# Reshaping a minibinder for a Roseobacteraceae regulator

The binder covers a largely helical surface of a putative transcriptional regulator from Roseobacteraceae, where aliphatic and aromatic side chains lie among charged ones. It is a 77-residue minibinder with two helices, the first making most of the starting contacts.

Target sequence: MSGDTTTDLRSDFIERMGLIAQGEGMPRSAGRMLALLIWDGEPIAFADLAATLQISRGNVSTSARLLEERGLVRRVSRPAERQDFFQIAPNAFLSMLNGTRVRIENAMGEIEKVLETLPAREQGPRTRLTEYAEFYRAIADGLQTAVDRLQSPGR

Starting binder: SKEREALIANLRFLRFQLKFIRELLKIGLILHEAEAAESGESGTESAKRRSRAFKEAIRDVEDAEDAVSDMIDALKS

Backbone model:
């Protein structure tokens, strides 16, 4: 980015992540919300999310729930406060990797159970999924190490 | 078929996460190189090593994205 303002970089990141989410079948607003929370870092009130992203309160609620279920965003509430705040979850990078790895392993386990109960003679899908899980486990371990290194000042 | 569709949906979410991590790493690289330039350390071995670590992580994530894409394509065929 050759622009001189962080606002240009922030807006570009938010919009790009919205498009990426949309391309993967997620709500565009969920991708935009995640990007905003990553960029700002501070907890953001529900109403400010709606105002900043220029989306409905319903879209904020749906997007936050989706991201929260995936361990990417956490809700921060105080007894005296009437509205929720949201922020990026602690260790979101590790949570993304671990949650994704667990979901893949669980999905493979469910498919293997189905294949074992059917008189299937095809080993192809199981072999590919097993190799995929092992490949992603190795990749996730390496990426986790790199992310830890880059986010820890001592490296 | 419903199991296959659910697996494809999970793989798409994985690919979203990988693309998100890749974009974060790219921003990290930009910020690291800007900080190193401001401090006059762009040519040091420490700064070069950190830049290389970012670039290697980005490539690893891109390779993972491609593998997930291949798996999705195989499941759809």
């Amino acid at each position: 980015m050759s622009g001189d303002t962080t606002t240009d970089l922030r807006s570009d990141f938010i919009e790009r992540m919205g498009l990426i989410a949309q391309g993967e079948g997620m709500p565009r607003s969920a991708g935009r919300m995640l990007a905003l929370l990553i960029w700002d870092g501070e907890p953001i009130a529900f109403a400010d999310l709606a105002a900043t992203l220029q989306i409905s309160r319903g879209n904020v609620s749906t997007s936050a729930r989706l991201l929260e279920e995936r361990g990417l965003v956490r809700r921060v509430s105080r007894p005296a406060e009437r509205q929720d705040f949201f922020q990026i979850a602690p260790n979101a990078f590790l949570s993304m990797l671990n949650g994704t790895r667990v979901r893949i392993e669980n999905a493979m386990g469910e498919i293997e159970k189905v294949l074992e109960t059917l008189p299937a003679r095809e080993q192809g899908p199981r072999t590919r999924l097993t190799e995929y899980a092992e490949f992603y486990r190795a990749i996730a371990d390496g990426l986790q190490t790199a992310v830890d290194r880059l986010q820890s000042p001592g490296r | 078929s419903k199991e296959r569709e659910a697996l494809i949906a999970n793989l798409r979410f994985l690919r979203f996460q990988l693309k998100f991590i890749r974009e974060l790493l790219k921003i990290g690289l930009i910020l690291h190189e800007a900080e190193a330039a401001e401090s006059g350390e762009s040519g040091t071995e420490s700064a070069k090593r950190r830049s290389r670590a970012f670039k290697e992580a980005i490539r690893d994530v891109e390779d993972a994205e491609d593998a997930v894409s291949d798996m999705i394509d195989a499941l759809k065929s």

All structures and binding effects here are predicted, and none is measured. Each design adds substitutions to the template, the best binder so far, and is compared with it.

## 1. L7→V/K19→R/A57→L

L7→V/K19→R/A57→L is expected to lower affinity for the target. In the first helix, R19 keeps lysine's contact with target I20 and salt bridge to target E24. The shorter V7 loses target A107, I111 and L129, while L57 in the second helix only grazes target R149. The binder also repositions, obscuring the cause. The starting binder remains the template.

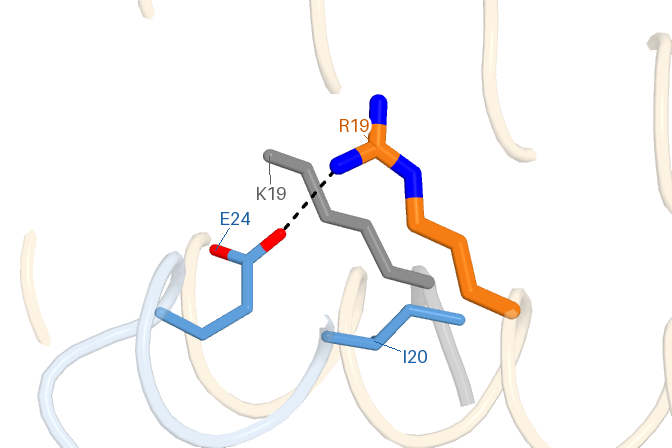
K19→R beside target I20 and E24, with the old side chain gray, the new one orange and target residues blue. The close-ups each come from a single predicted structure, whose polar contacts are dashed; the discussion ignores those that don't recur across predictions.

## 2. Q17→L/F20→G/D60→E

Compared with the template, Q17→L/F20→G/D60→E produces tighter predicted binding. L17 trades a hydrogen bond to target T100 for light contact with target L72, M96 and T100. G20 gives up phenylalanine's extensive hydrophobic packing, and E60 stays peripheral. Perhaps the ring crowded the interface, or leucine better suits its nonpolar neighbours; the contacts alone do not explain the gain. This becomes the template.

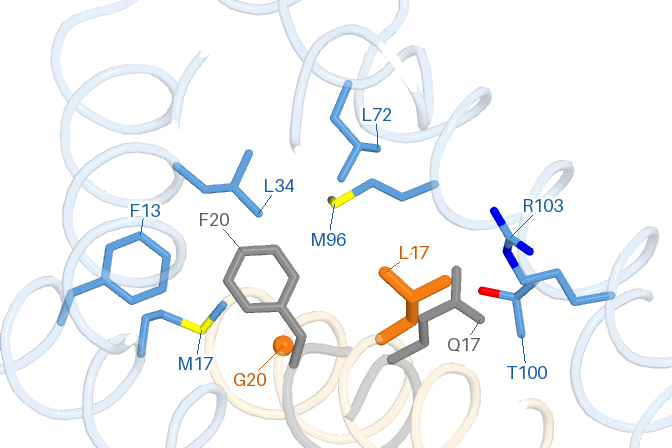
F20→G and Q17→L among target F13, M17, L34, L72, M96 and T100.

## 3. F16→D/L24→I

The binder with F16→D/L24→I is a far weaker predicted hit than the template, with no reliable placement on the target. Binder F16 had nestled among target M17, I20, A21, E24, M26 and L34. Putting a charge in that mostly nonpolar pocket is probably costly, though I24 may also disturb leucine's fit against target F13, I38 and F93.

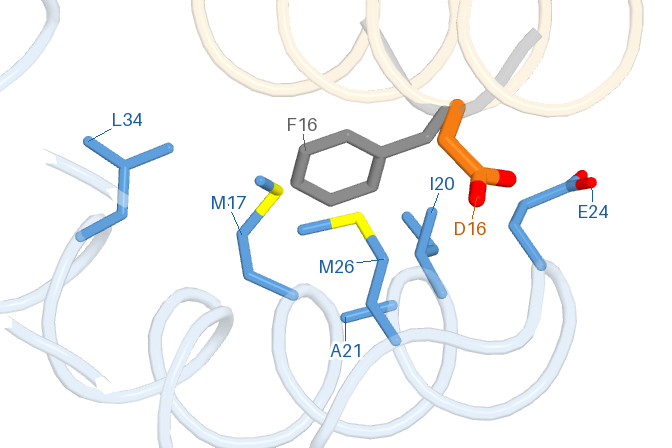
F16→D laid onto the earlier pose, with target M17, I20, A21, E24, M26 and L34.

## 4. F16→V/V68→F

According to the prediction, the F16→V/V68→F variant binds far worse than the template. V16 retains target I20, A21 and E24 but no longer reaches M17, M26 or L34, suggesting that being hydrophobic is not enough here. F68 finds target L143, but the binder moves and loses contacts elsewhere along its first helix.

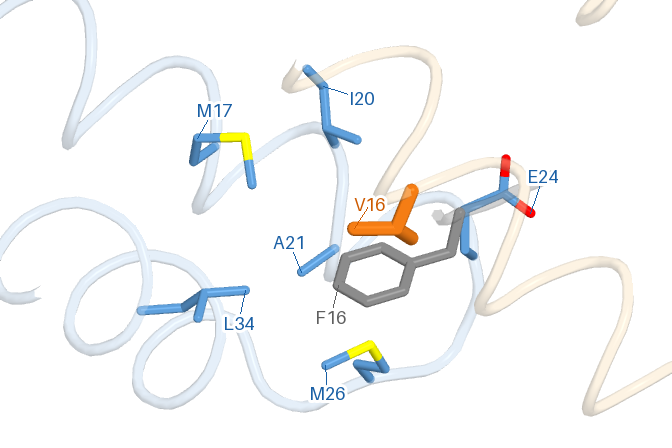
F16→V with target M17, I20, A21, E24, M26 and L34.

## 5. R12→M/L25→F

Following R12→M/L25→F, the complex shows essentially unchanged predicted binding. M12 still lies against target E24, without arginine's salt bridge or its hydrogen bond to the target G23 backbone. F25 makes no lasting contact. Those polar bonds appear dispensable, perhaps because binder R15 and K19 also pair with target E24. The template stays.

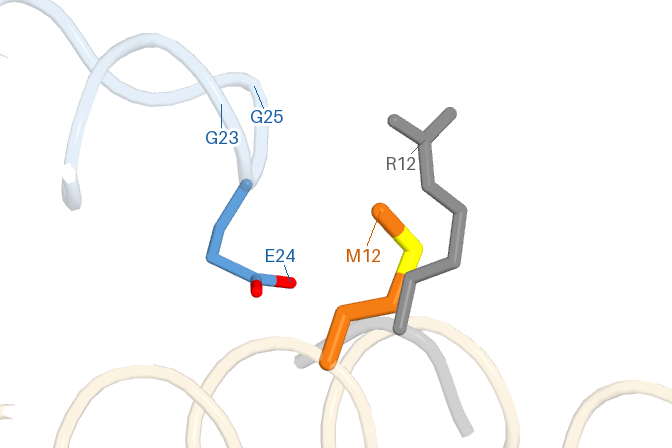
R12→M near target G23, E24 and G25.

## 6. I27→Q/E60→R/A67→S

When introduced into the binder, I27→Q/E60→R/A67→S impairs predicted binding. I27 had rested against target F13 and W39, which the polar glutamine only brushes, and nearby binder L31 and E38 lose target M1. R60 has no regular partner, while S67 keeps target F135. Looser packing against the aromatic rings is a plausible cause.

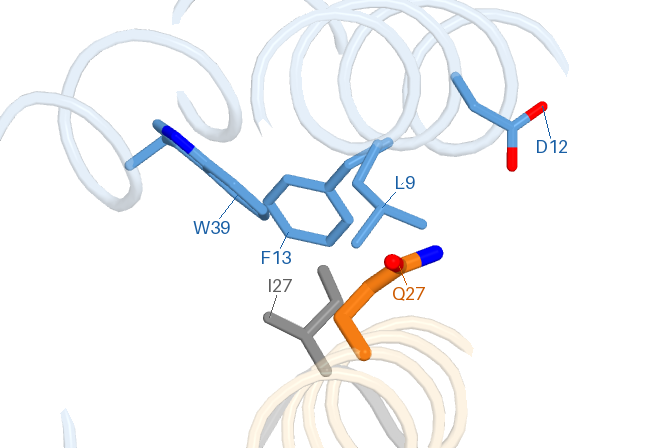
I27→Q beside target L9, D12, F13 and W39.

## 7. R15→Q/L17→F

R15→Q/L17→F is expected to lower affinity. The neutral Q15 still touches target E24 but cannot form a salt bridge. F17 presses more fully against target L72, F93 and M96, yet the binder shifts and loses contact with target R103 and M1. Either the missing charge or the bulkier ring could be responsible.

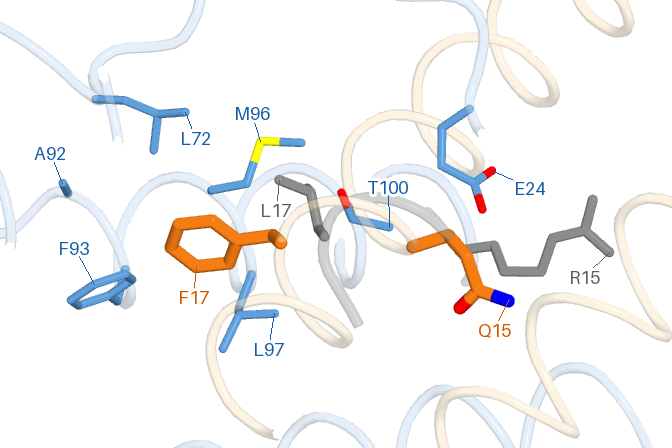
L17→F and R15→Q with target E24, L72, F93, M96 and T100.

## 8. L25→T/I27→T

Against the template, L25→T/I27→T produces equivalent predicted binding. T25 loses only a glancing contact with target L150. T27 keeps target W39 and exchanges target F13 for L9 as the binder resettles. Threonine is branched like isoleucine, which may let it substitute where glutamine packed loosely. Neither substitution is kept.

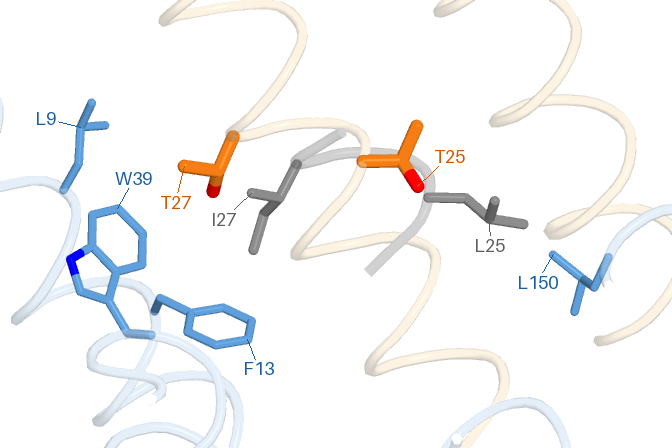
I27→T and L25→T with target L9, F13, W39 and L150.

## 9. G20→Y/L24→I/A64→G

The binder with G20→Y/L24→I/A64→G is a much weaker predicted hit than the template. Y20 reaches target M17, L34, I38 and M96, but binder F16 loses target M17, and both E23 and I24 of the binder lose target F13. The ring may be wedging its neighbours away. G64 also drops a light contact with target I139 and could destabilize the second helix.

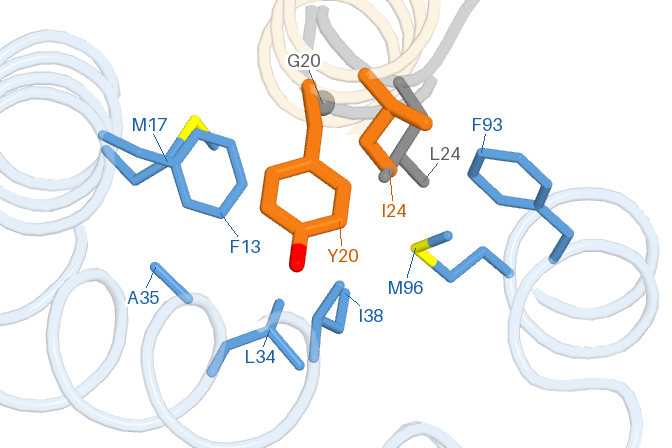
G20→Y and L24→I among target F13, M17, L34, I38, F93 and M96.

## 10. L17→Q/A53→E

The prediction has the L17→Q/A53→E variant binding worse than the template. The restored glutamine skims target L72, M96, T100 and R103 without regaining its original hydrogen bond. E53 loses alanine's contact with target R149. An unpaired amide beside nonpolar residues may be unfavorable, although either substitution could contribute.

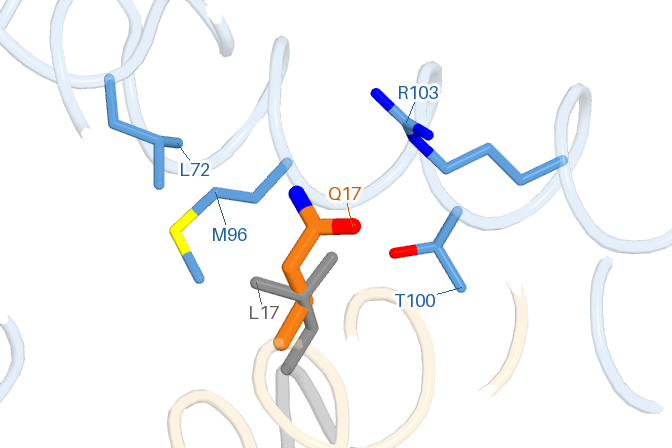
L17→Q near target L72, M96, T100 and R103.

## 11. L25→Q/A34→E

Following L25→Q/A34→E, modelled binding is about the same. Q25 makes no persistent contact, again suggesting that this position contributes little. E34 leaves target M1 and grazes target T5, and binder L31 also releases M1. This end of the interface seems forgiving, and the template is unchanged.

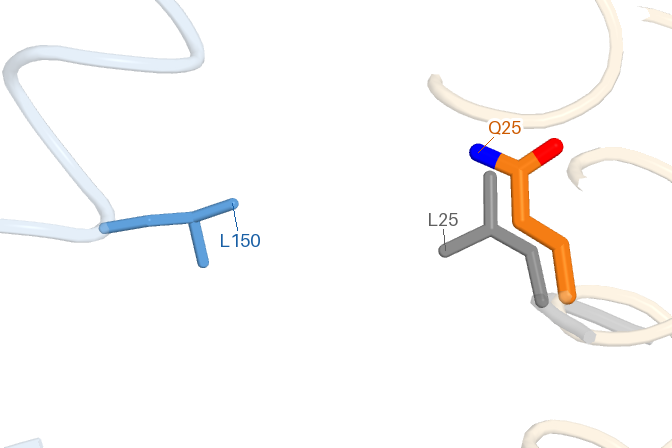
L25→Q with target L150.

## 12. L7→G/R49→D/A74→V

Introducing L7→G/R49→D/A74→V has no clear effect on predicted binding. G7 gives up target A107 and I111, and position 49 stays off the interface. V74 adds target F135 to its contact with Y132, and the shifted binder pairs its E60 with target R149. Gains may offset losses, or L7 may matter little. The template stays.

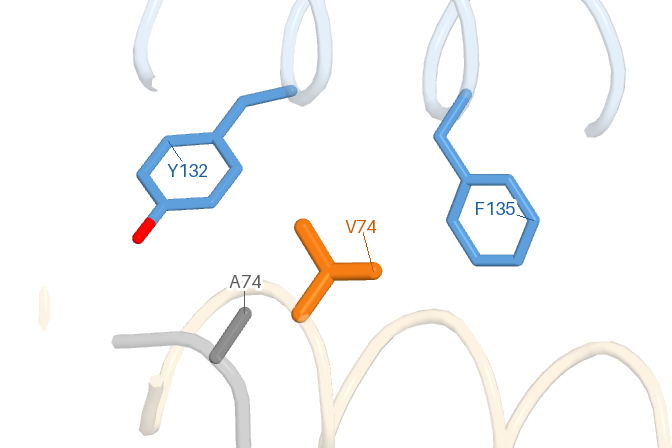
A74→V beside target Y132 and F135.

## 13. F13→M/M71→Q

F13→M/M71→Q is expected to lower affinity sharply. Binder M13 keeps target M26 and R70 but exchanges R103 for M96, while Q71 moves from target Y132 to F135. Replacing a flat, rigid ring with a flexible chain may loosen the first helix, and a polar amide may suit the second helix's aromatic partners poorly. Their effects cannot be separated.

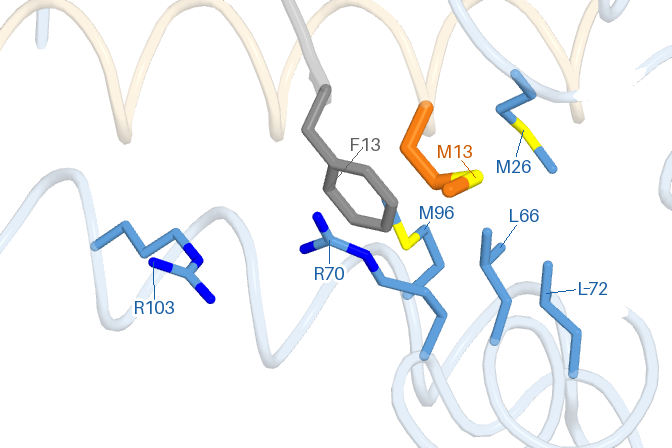
F13→M among target M26, R70, L72, M96 and R103.

## 14. L7→Q/N10→D

Relative to the template, L7→Q/N10→D produces tighter predicted binding. N10 had no consistent partner, whereas the negatively charged D10 forms salt bridges with target R70 and R103. Binder F13 moves from target R103 to L72. Since Q7 loses leucine's contacts and makes none itself, charge pairing is the likelier source of the gain. This design becomes the template.

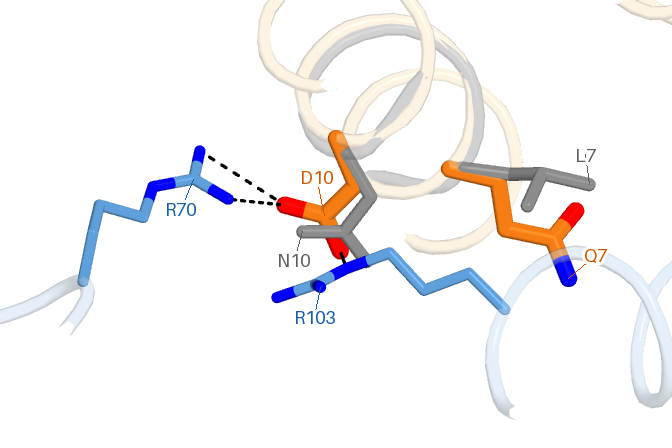
L7→Q and N10→D with target R70 and R103, the old binder laid onto the new pose.

## 15. E35→D/R50→T/A67→L

The binder with E35→D/R50→T/A67→L is a comparable predicted hit to the template. Position 35 remains clear of the target. T50 loses arginine's hydrogen bond to the backbone of target R155, a chain end that is probably mobile. L67 swaps target F135 for Y132, apparently an even trade. None is carried forward.

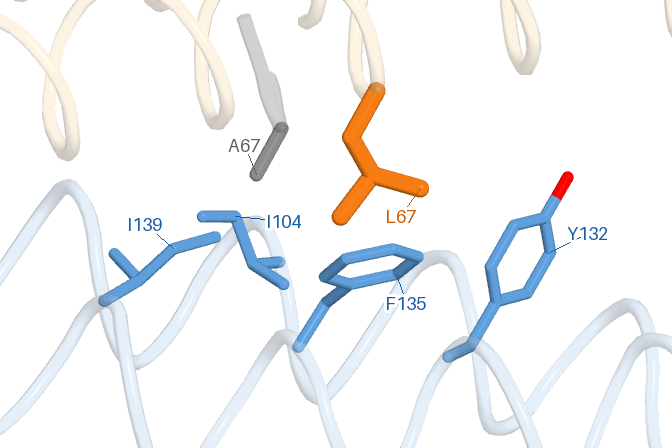
A67→L near target I104, Y132, F135 and I139.

## 16. L25→N/A64→L/M71→L

According to the prediction, the L25→N/A64→L/M71→L variant binds better than the template. L64 extends beyond target I139 to G142 and L143. L71 leaves target I104 and settles against F135, Y136 and I139, and the repositioned binder brings its L14 to target L143. With N25 off the interface, the leucines probably help by fitting this hydrophobic stretch of target helix. This is the new template.

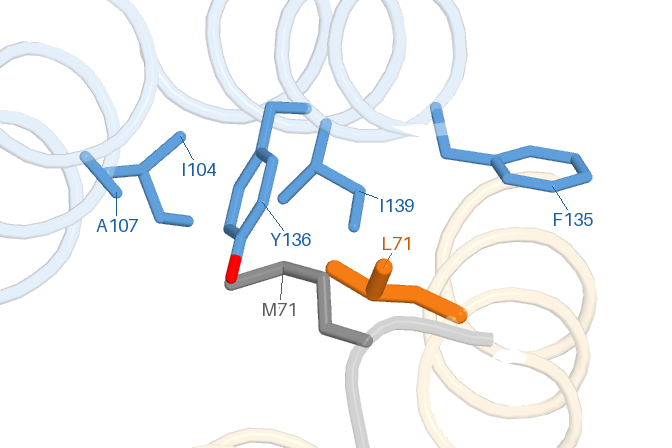
M71→L among target I104, F135, Y136 and I139.

## 17. L17→R/A34→E

Following L17→R/A34→E, the complex shows severely impaired predicted binding. R17 abandons target L72 and M96 and hydrogen-bonds to the target G99 backbone, placing its positive charge near target R103. E34 moves from target M1 to T5. Because A34→E was tolerated in design 11, lost packing and repulsion at position 17 are the likelier causes.

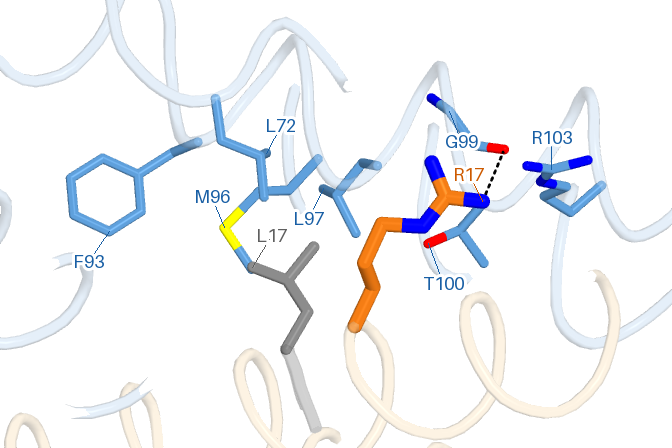
L17→R with target L72, M96, G99 and R103.

## 18. F16→Y/I30→A/A67→V

When introduced into the binder, F16→Y/I30→A/A67→V greatly impairs predicted binding. Y16 keeps most pocket contacts and hydrogen-bonds to the target G31 backbone, but loses target E24. A30 releases target L9 and the binder's contacts with target M1 disappear, while V67 firms up contact with target I139. The pocket may accommodate a hydroxyl poorly, though the losses around position 30 could also matter.

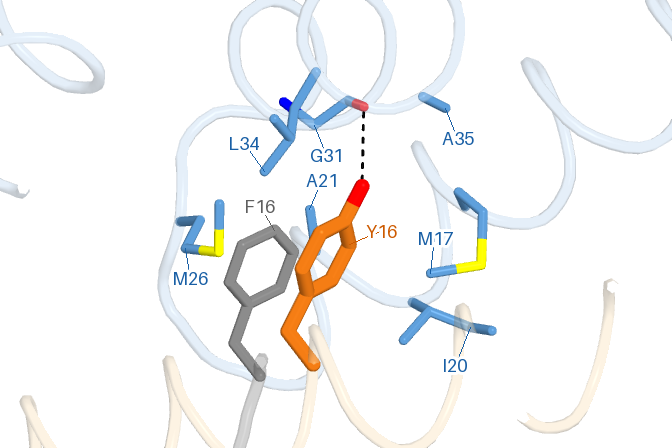
F16→Y among target M17, I20, A21, M26, G31 and L34.

## What the target wants from a binder

Design 16 is the best overall, with a confidently modelled interface and far better predicted binding than the start. It carries L7→Q/N10→D/Q17→L/F20→G/L25→N/D60→E/A64→L/M71→L.

Final binder: SKEREAQIADLRFLRFLLKGIRELNKIGLILHEAEAAESGESGTESAKRRSRAFKEAIREVEDLEDAVSDLIDALKS

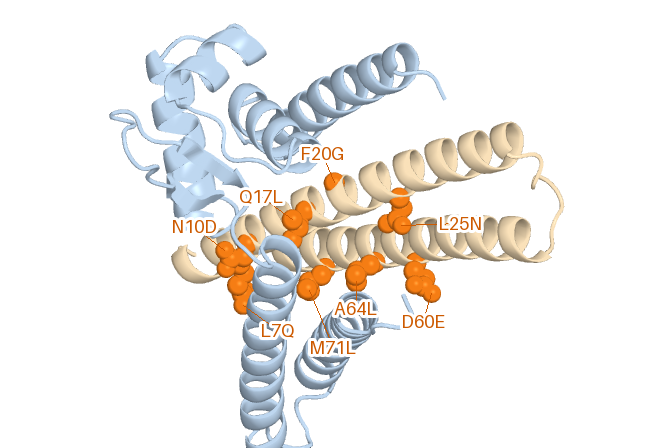
The final complex, with the target pale blue, the binder pale orange and side chains that differ from the start as orange spheres.

Substitutions were made in groups, so preferences at single positions are inferences. On the first helix, the predictions favor phenylalanine at binder position 16, in the pocket lined by target M17, I20, M26 and L34, and at 13, against target M26 and R70. They favor leucine at 17 and 24, glycine at 20, and a branched side chain at 27 beside target W39.

Around this core, they favor an acid at binder position 10, facing target R103, and retaining R15 opposite target E24. On the second helix, leucines at 64 and 71 suit the target surface from F135 to L143. Binder positions 7, 12 and 25 appear more permissive.

The predictions argue against replacing either of those phenylalanines, even conservatively, restoring a ring at 20, putting polar side chains at 17 or 71, and bringing positive charge near target R103. Extra contacts are not favored when they come at the expense of the neighbouring residues' fit.